# Reading an antibody interface on an ArsR-type protein

The starting design is an antibody Fv, modelled against a bacterial HTH ArsR-type domain-containing protein. It sits across a target helix and the loop leading into it.

Target: MSTRQPASQLLDAGDPVLGEATALLKAMANENRLRILCLLNGTELSVSELNAKLSLSQSALSQHLAILRREGMVTTRRSSQTIYYSLQGEHAKRIIDALAKLYLA

Starting design: VH: EVQLVESGGGLVQPGGSLRLSCAASGFTISNYIIHWVRQAPGKGLEWVAYIFLRIDLTYYADSVKGRFTISADTSKNTAYLQMNSLRAEDTAVYYCARMQFSPDSDGTYIDYWGQGTLVTVSS VL: DIQMTQSPSSLSASVGDRVTITCRASQSISDYLAWYQQKPGKAPKLLIYSATSLQSGVPSRFSGSRSGTDFTLTISSLQPEDFATYYCQQDRSTPFTFGQGTKVEIK

Modelled complex:
């Protein structure tokens, strides 16, 4: 068992870590952005494929993808005329896993 | 002051080409979705294409797909519509338009239109 | 593609009349519908976005409503400057289709 609680470790890490954690939470704090991140977990999807799975307008979806890309939460791969999105790194995946444990246990 | 000014319209024969320009002022074109919408004489509005430079996204109506290309040049703050293999049914006034995004409500809407430029495709 | 069926195609009305124009979407578009006004020789002008939201600077006599896939533009008391053609447009997904238009003429 860790001798320190995760909350104490986070506080002890200081302002740079709290700043990054806050930016991550702010980027995820939108119902549609959270849905997008969930849909991209373990896969890649085009804008058209994401739009087909959401009730969100294609234009609003494109705007949210721009936000997520700017915040470093998604990455892109071009294949011919199509751009595919996927999660960047592990942070979004781990937060989604934590939220699933919290609300679906 | 937000403005969009179209240019490049004119008379062209079937099978010909034209390039339309949409010069933007009062905003940075790469931050917005830009649309082309056309209106044949005495007819309704028809959406043609859009571009969102921030994520390199373009879409086209089926009626123009493969013949028209939308692009933009951020250094000139200008969008373009390259029209190839023109047909009589492409005759219309062509508008460019800016789409606004409201991040609090996820609302999207066209808030500014240009004055339009006439393209006539005739023998 | 999502078809937008707009009705009526034209109507005649007097100043002061209540005017109602409808659009029906061929499938669910949520609230992703806008209403535009166009006068002869001019570009369209946004009136209503997100089905019910009044654009800044648009008089409060204009309102929008939604019931499922049926959308309504209402002008509560028609003014001389309101004689124009009105279009709905869905922006749920490409192609962003317009209704056929409704011409509002003076009686």
């Amino acid at each position: 068992m860790s001798t320190r609680q995760p909350a104490s470790q986070l506080l002890d890490a200081g302002d740079p870590v709290l700043g990054e954690a806050t930016a991550l939470l702010k980027a995820m704090a939108n119902e549609n952005r959270l849905r997008i991140l969930c849909l991209l977990n373990g896969t890649e999807l085009s804008v058209s494929e994401l739009n087909a799975k959401l009730s969100l307008s294609q234009s609003a979806l494109s705007q949210h993808l721009a936000i997520l890309r700017r915040e470093g939460m998604v990455t892109t791969r071009r294949s011919s005329q199509t751009i595919y999105y996927s999660l960047q790194g592990e942070h979004a995946k781990r937060i989604i896993d934590a939220l699933a444990k919290l609300y679906l246990a | 002051e937000v403005q969009l000014v179209e240019s490049g319209g004119g008379l062209v024969q079937p099978g010909g080409s034209l390039r339309l320009s949409c010069a933007a002022s009062g905003f940075t074109i790469s931050n917005y979705i830009i649309h082309w919408v056309r209106q044949a004489p005495g007819k309704g509005l028809e959406w043609v294409a859009y571009i969102f430079l921030r994520i390199d996204l373009t879409y086209y109506a089926d009626s123009v797909k493969g013949r028209f290309t939308i692009s933009a040049d951020t250094s000139k703050n200008t969008a373009y519509l390259q029209m190839n293999s023109l047909r009589a049914e492409d005759t219309a006034v062509y508008y460019c338009a800016r789409m606004q995004f409201s991040p609090d409500s996820d609302g999207t809407y066209i808030d500014y239109w240009g004055q339009g430029t006439l393209v006539t495709v005739s023998s | 593609d999502i078809q937008m069926t707009q009705s009526p195609s034209s109507l005649s009305a007097s100043v002061g009349d209540r005017v109602t124009i409808t659009c029906r979407a061929s499938q669910s578009i949520s609230d992703y519908l806008a209403w535009y006004q166009q006068k002869p020789g001019k570009a369209p002008k946004l009136l209503i976005y997100s089905a019910t939201s009044l654009q800044s600077g648009v008089p409060s006599r204009f309102s929008g409503s939604r019931s499922g896939t049926d959308f309504t533009l209402t002008i509560s008391s028609l003014q001389p400057e309101d004689f124009a053609t009105y279009y709905c447009q869905q922006d749920r997904s490409t192609p962003f289709t317009f209704g056929q238009g409704t011409k509002v003429e003076i009686k």

All structures and binding effects here are computed, not measured. Numbering is sequential along each chain, and antibody residues are marked heavy or light.

In CDR-H2, heavy Phe52 and Ile55 cover target Ser62 and Ala66, while heavy Asp56 forms a salt bridge with target Arg78. In CDR-H3, heavy Phe101 and Thr108 meet around target Ala60, and heavy Asp106 hydrogen-bonds to target Asn32 and His64. Light Tyr32 (CDR-L1) and Arg92 (CDR-L3) hold the preceding loop.

## Step 1

Problem: What does heavy Arg54Phe do in CDR-H2?

Solution: It is predicted to impair binding. The arginine only grazes target Ala66, Arg69 and Arg70, and the variant has no reliable pose, so contacts leave the loss unexplained.

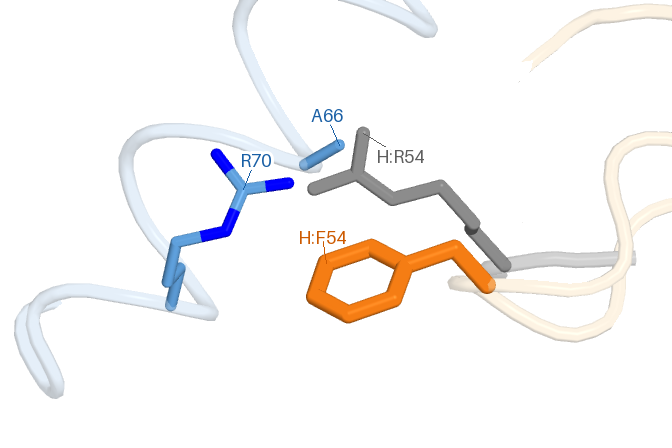
Heavy Arg54Phe, with the old side chain gray, the new one orange, and target Ala66 and Arg70 blue. Dashes in these pictures mark polar contacts in a single prediction; the description keeps to bonds found in a majority of the models.

## Step 2

Problem: How do heavy Arg54Tyr, Ile55Arg and Leu57Asp fare together?

Solution: They are far inferior by the score, with no dependable pose. Heavy Ile55 lies against the target helix and heavy Leu57 against target Val47. Charging these nonpolar contacts may be costly, though no mutation is isolated.

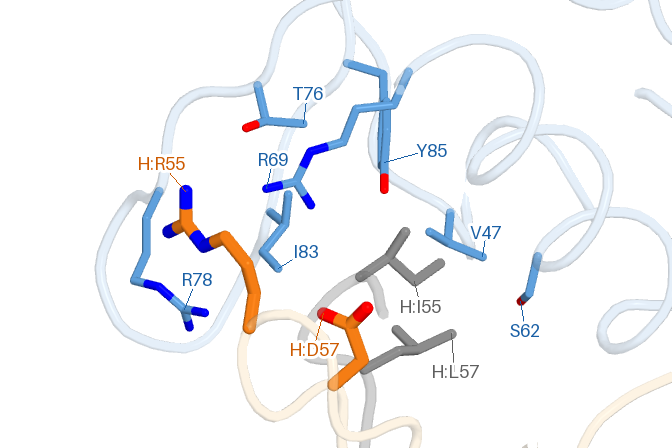
Heavy Ile55Arg and Leu57Asp, overlaid on the earlier pose, near target Val47, Ser62, Arg69 and Arg78.

## Step 3

Problem: What follows from light Phe96Tyr in CDR-L3?

Solution: The score is about level, and the mutation is not kept. Phenylalanine brushes target Gln58 and Ser59, whereas tyrosine hydrogen-bonds to that serine's side chain and backbone. Heavy Met99 loses its contact with the same serine, perhaps cancelling the gain.

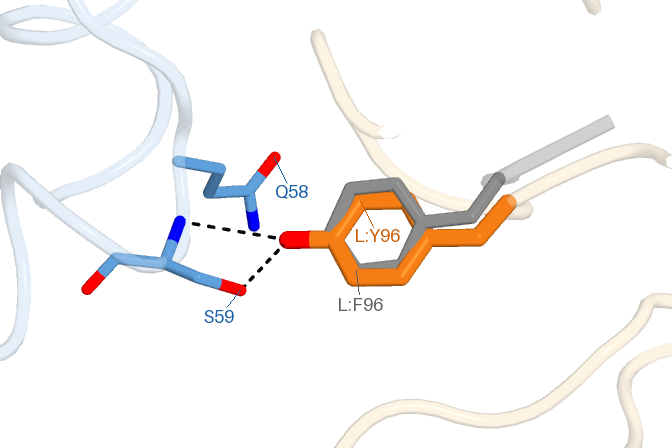
Light Phe96Tyr beside target Gln58 and Ser59.

## Step 4

Problem: What about heavy Thr108Lys?

Solution: It greatly underperforms in silico and cannot be placed reliably. Threonine rests on target Ser59 and Ala60, where the helix begins and a long, positive side chain probably fits poorly.

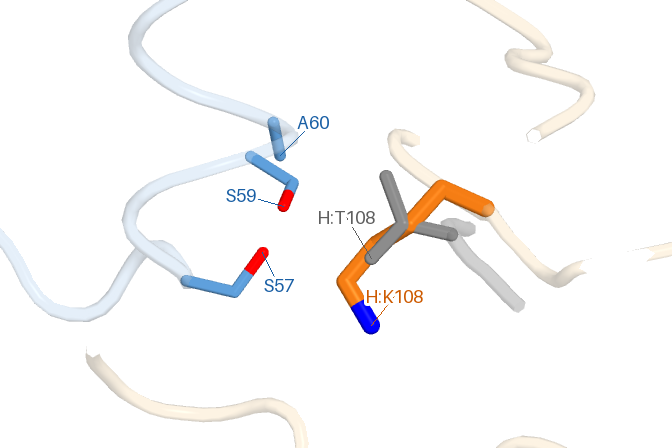
Heavy Thr108Lys beside target Ser57, Ser59 and Ala60.

## Step 5

Problem: What happens with light Tyr32Val plus Thr94Arg?

Solution: The pair is predicted to impair binding severely, and its pose is uncertain. The tyrosine covers target Leu56 and Ser57, while the threonine, in CDR-L3, skims target Gln58. Either the missing ring or the added bulk and charge could be responsible.

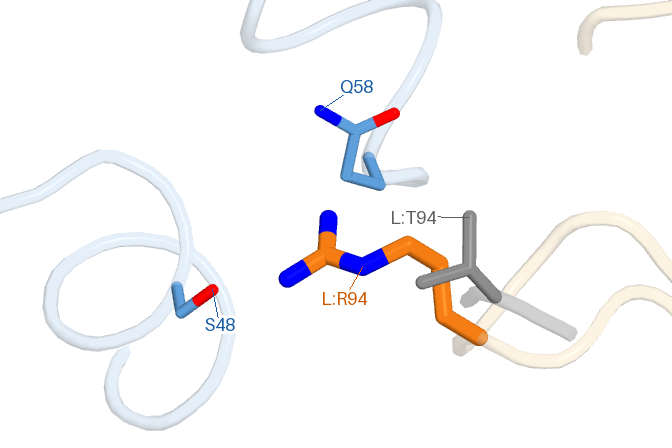
Light Thr94Arg, overlaid on the earlier pose, near target Ser48 and Gln58.

## Step 6

Problem: Where do heavy Thr108Ser and light Arg92Lys leave us?

Solution: The variant is inferior by the score and lacks a trustworthy pose. The arginine hydrogen-bonds to target Asn51 and the backbone of target Asn51, Leu54 and Leu56. Lysine keeps the charge but may not span that network, while serine removes a methyl group near target Ser59 and Ala60. Either could matter.

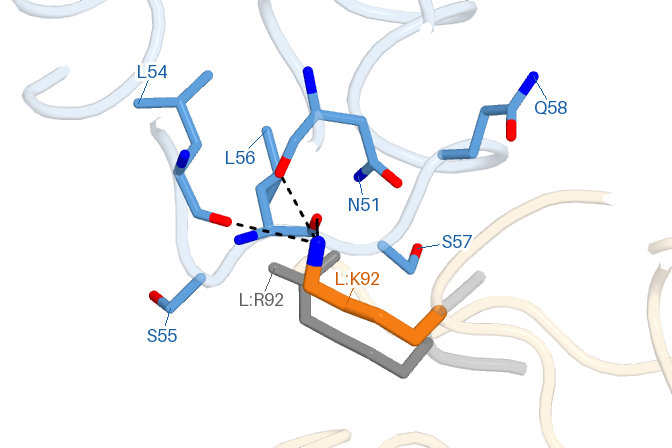
Light Arg92Lys beside target Asn51, Leu54 and Leu56.

## Step 7

Problem: How does light Tyr32Phe compare?

Solution: It outperforms the start in silico and becomes the best design so far. The ring keeps target Leu56 and Ser57 and adds target Ser55, while light Asp91 gains a backbone hydrogen bond with target Gln58. This loop seems to suit a ring without a hydroxyl.

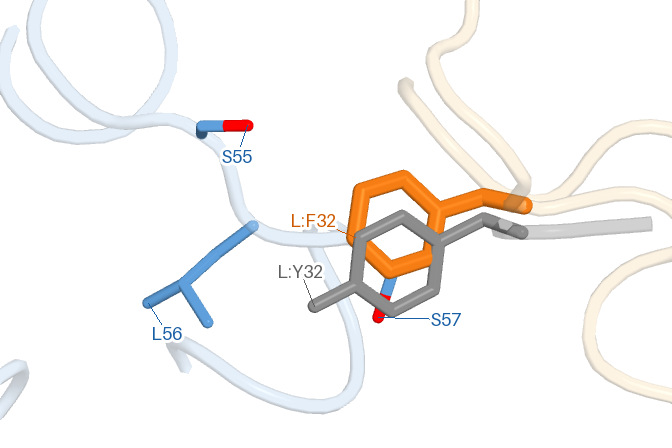
Light Tyr32Phe beside target Ser55, Leu56 and Ser57.

## Step 8

Problem: What do heavy Phe52Tyr and light Phe96Tyr do together?

Solution: They are far inferior by the score, leaving the pose unresolved. Heavy Phe52 lies on target Ser62, Gln63 and Ala66, and light Phe96 now on target Gln58. The light mutation alone is neutral in step 3, so suspicion falls on a crowded hydroxyl at heavy 52, although the background has changed.

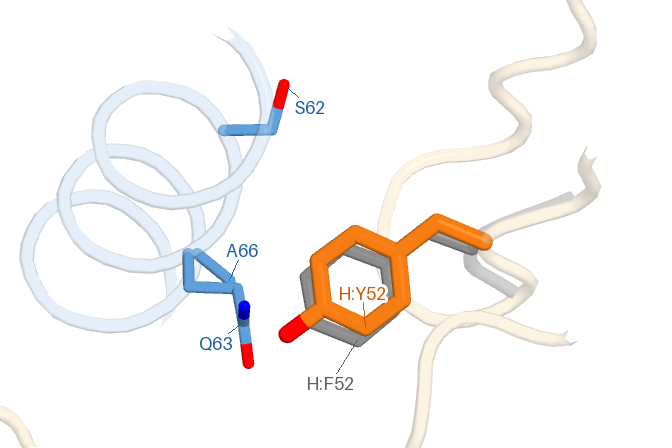
Heavy Phe52Tyr beside target Ser62, Gln63 and Ala66.

## Step 9

Problem: What would you expect from light Arg92Asn?

Solution: It is predicted to impair binding. Asparagine retains the backbone bond with target Gln58 but loses the bonds to target Asn51, Leu54 and Leu56. Light Asp91 also loses its backbone bond. Arginine's reach and multiple donors appear to matter.

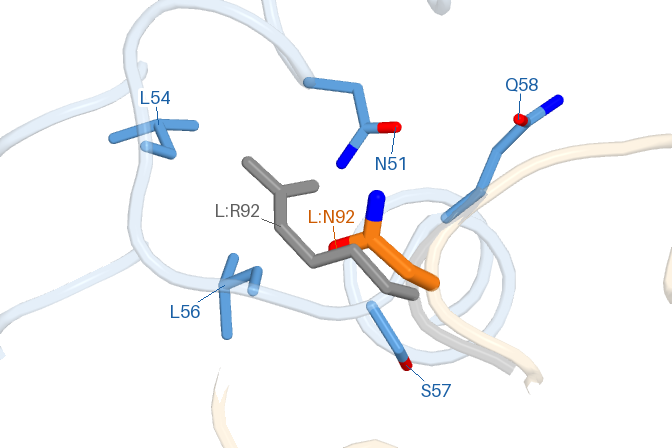
Light Arg92Asn beside target Asn51, Leu54, Leu56 and Gln58.

## Step 10

Problem: How does heavy Tyr59Phe fare in CDR-H2?

Solution: It roughly ties in silico, so tyrosine stays. The ring trades packing and a hydrogen bond with target Gln58 for contact with target Val47, and light Asp91 loses its backbone bond. The new nonpolar contact may offset those losses.

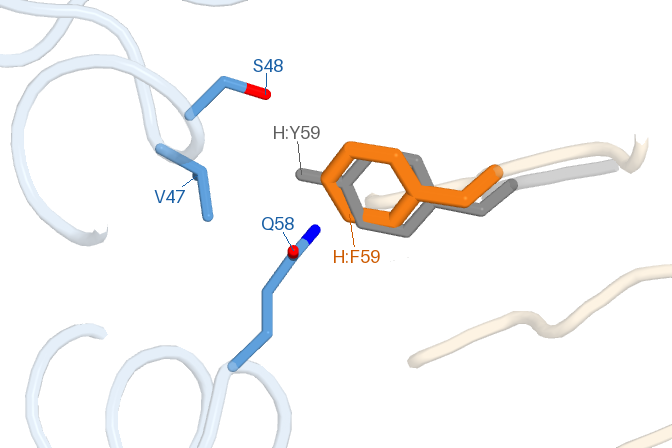
Heavy Tyr59Phe beside target Val47, Ser48 and Gln58.

## Step 11

Problem: What comes of heavy Phe101Val?

Solution: It underperforms by a wide margin in silico, with no credible placement. Phenylalanine spans target Ala60, Gln63 and His64, a surface that valine is probably too short to cover.

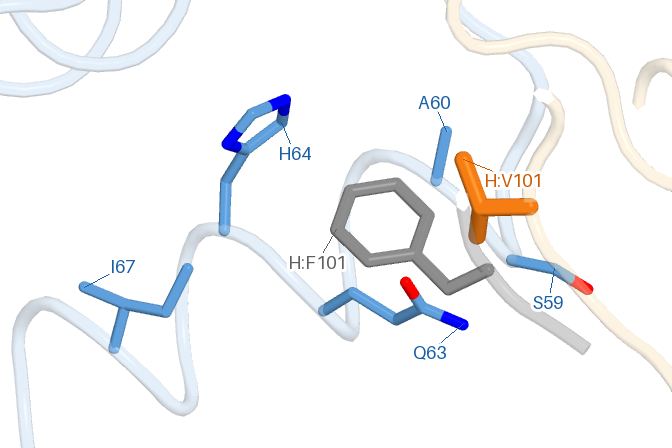
Heavy Phe101Val beside target Ala60, Gln63 and His64.

## Step 12

Problem: And heavy Tyr50Ser with light Phe96Leu?

Solution: This pair is far inferior by the score, and the antibody sits differently. Heavy 50, in CDR-H2, loses its hydrogen bond to target Ser62, and light 96 leaves target Gln58 to graze target Arg70. One or both rings may support the original orientation.

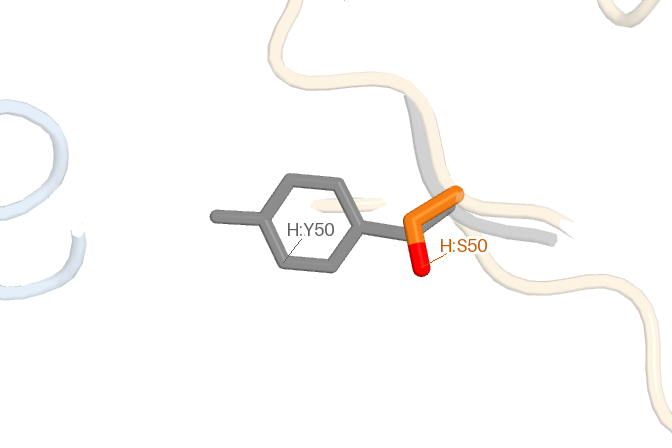
Heavy Tyr50Ser, with the old binder overlaid on the new pose and no target residue near enough to draw.

## Step 13

Problem: What happens with heavy Leu57Gln, heavy Gly107Ser and light Thr94Gln?

Solution: The trio is predicted to improve binding and is carried forward. Heavy 57 exchanges packing on target Val47 for a hydrogen bond to target Ser62. Heavy 107, in CDR-H3, has no persistent contact before or after. Light 94 keeps only its backbone bond to target Gln58, giving up packing and a side-chain bond, while light Asp91 gains bonds to target Ser57 and Ser59. Polar partners plausibly suit these serines, but no single mutation can take the credit.

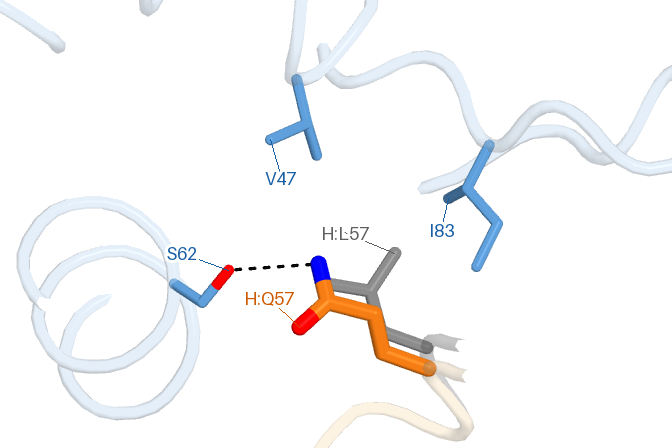
Heavy Leu57Gln beside target Val47, Ser62 and Ile83.

## Step 14

Problem: How do heavy Phe52Thr, Ile55Val and Met99Ser compare?

Solution: They greatly underperform the best design so far in silico, and no pose is convincing. The original residues cover target Ser62, Gln63, Ala66 and, from CDR-H3, target Ser59. Shrinking them together probably strips packing from the helix.

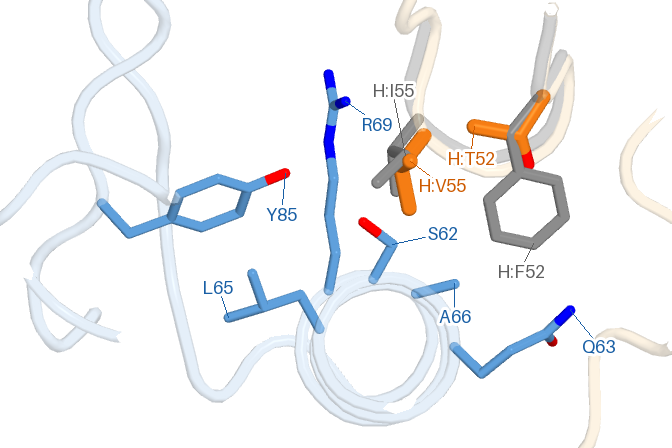
Heavy Ile55Val and Phe52Thr, overlaid on the earlier pose, near target Ser62, Gln63 and Ala66.

## Step 15

Problem: What does heavy Phe101Leu do?

Solution: It is inferior by the score. Leucine keeps target Ala60 but loses target Gln63 and His64, and heavy Asp106 stops packing against that histidine. New contacts from heavy Arg54 to target Ala66 and heavy Asp106 to target Ser57 apparently do not compensate.

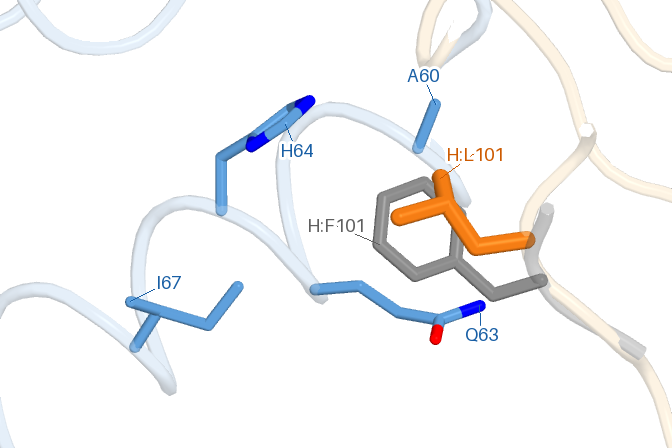
Heavy Phe101Leu beside target Ala60, Gln63, His64 and Ile67.

## Step 16

Problem: What about heavy Arg54Lys with Phe101Trp?

Solution: The pair is superior by the score and is kept. Tryptophan holds target Ala60, Gln63 and His64 and extends to target Ile67. Lysine settles against target Ala66, which arginine only grazes, though it nears the like charge of target Arg70. Light Asp91 loses its serine contacts. A benefit from the larger ring would fit the valine and leucine results, but the mutations are not separated.

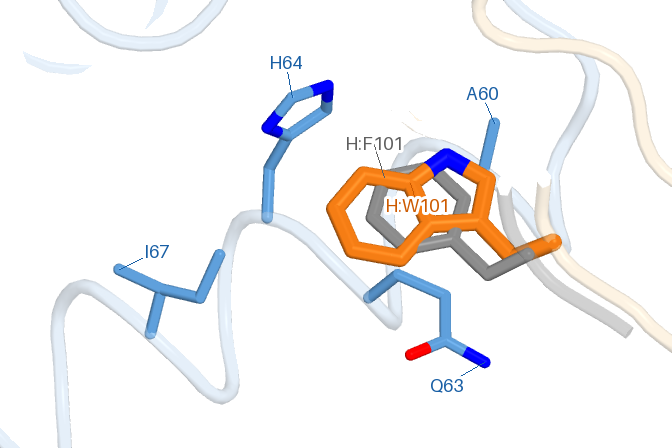
Heavy Phe101Trp beside target Ala60, Gln63, His64 and Ile67.

## What this target wants

The overall best comes from step 16 and is far superior to the start by the score, with a confidently predicted interface. It carries heavy Arg54Lys, Leu57Gln, Phe101Trp and Gly107Ser, plus light Tyr32Phe and Thr94Gln.

Final design: VH: EVQLVESGGGLVQPGGSLRLSCAASGFTISNYIIHWVRQAPGKGLEWVAYIFLKIDQTYYADSVKGRFTISADTSKNTAYLQMNSLRAEDTAVYYCARMQWSPDSDSTYIDYWGQGTLVTVSS VL: DIQMTQSPSSLSASVGDRVTITCRASQSISDFLAWYQQKPGKAPKLLIYSATSLQSGVPSRFSGSRSGTDFTLTISSLQPEDFATYYCQQDRSQPFTFGQGTKVEIK

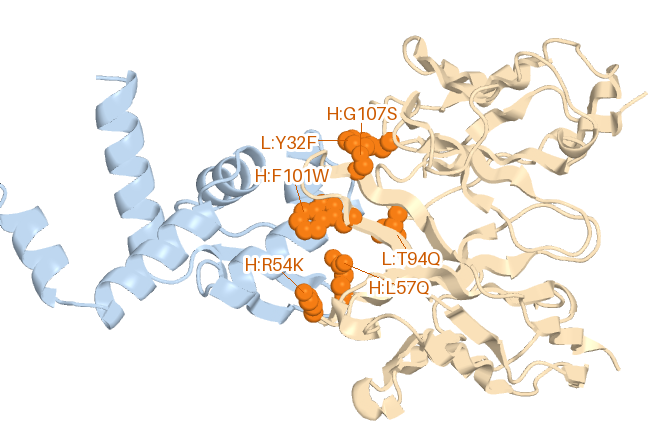
The final complex, with the target pale blue, the binder pale orange and the mutated side chains as orange spheres.

Along the target helix, the predictions favor broad packing: a large aromatic at heavy 101, phenylalanine at heavy 52, isoleucine at heavy 55 and compact threonine at heavy 108. Around these, the favored design places polar partners, with heavy Tyr50 and Gln57 on target Ser62, heavy Asp106 on target Asn32 and His64, and heavy Asp56 now paired with target Arg69. At the target loop, the predictions favor phenylalanine at light 32 and arginine at light 92 to reach the backbone.

They argue against smaller aliphatic residues at heavy 101, lysine at heavy 108, phenylalanine at heavy 54, and shrinking or charging several packing residues at once. An added hydrogen bond, as at light 96, need not improve predicted binding when another contact is lost.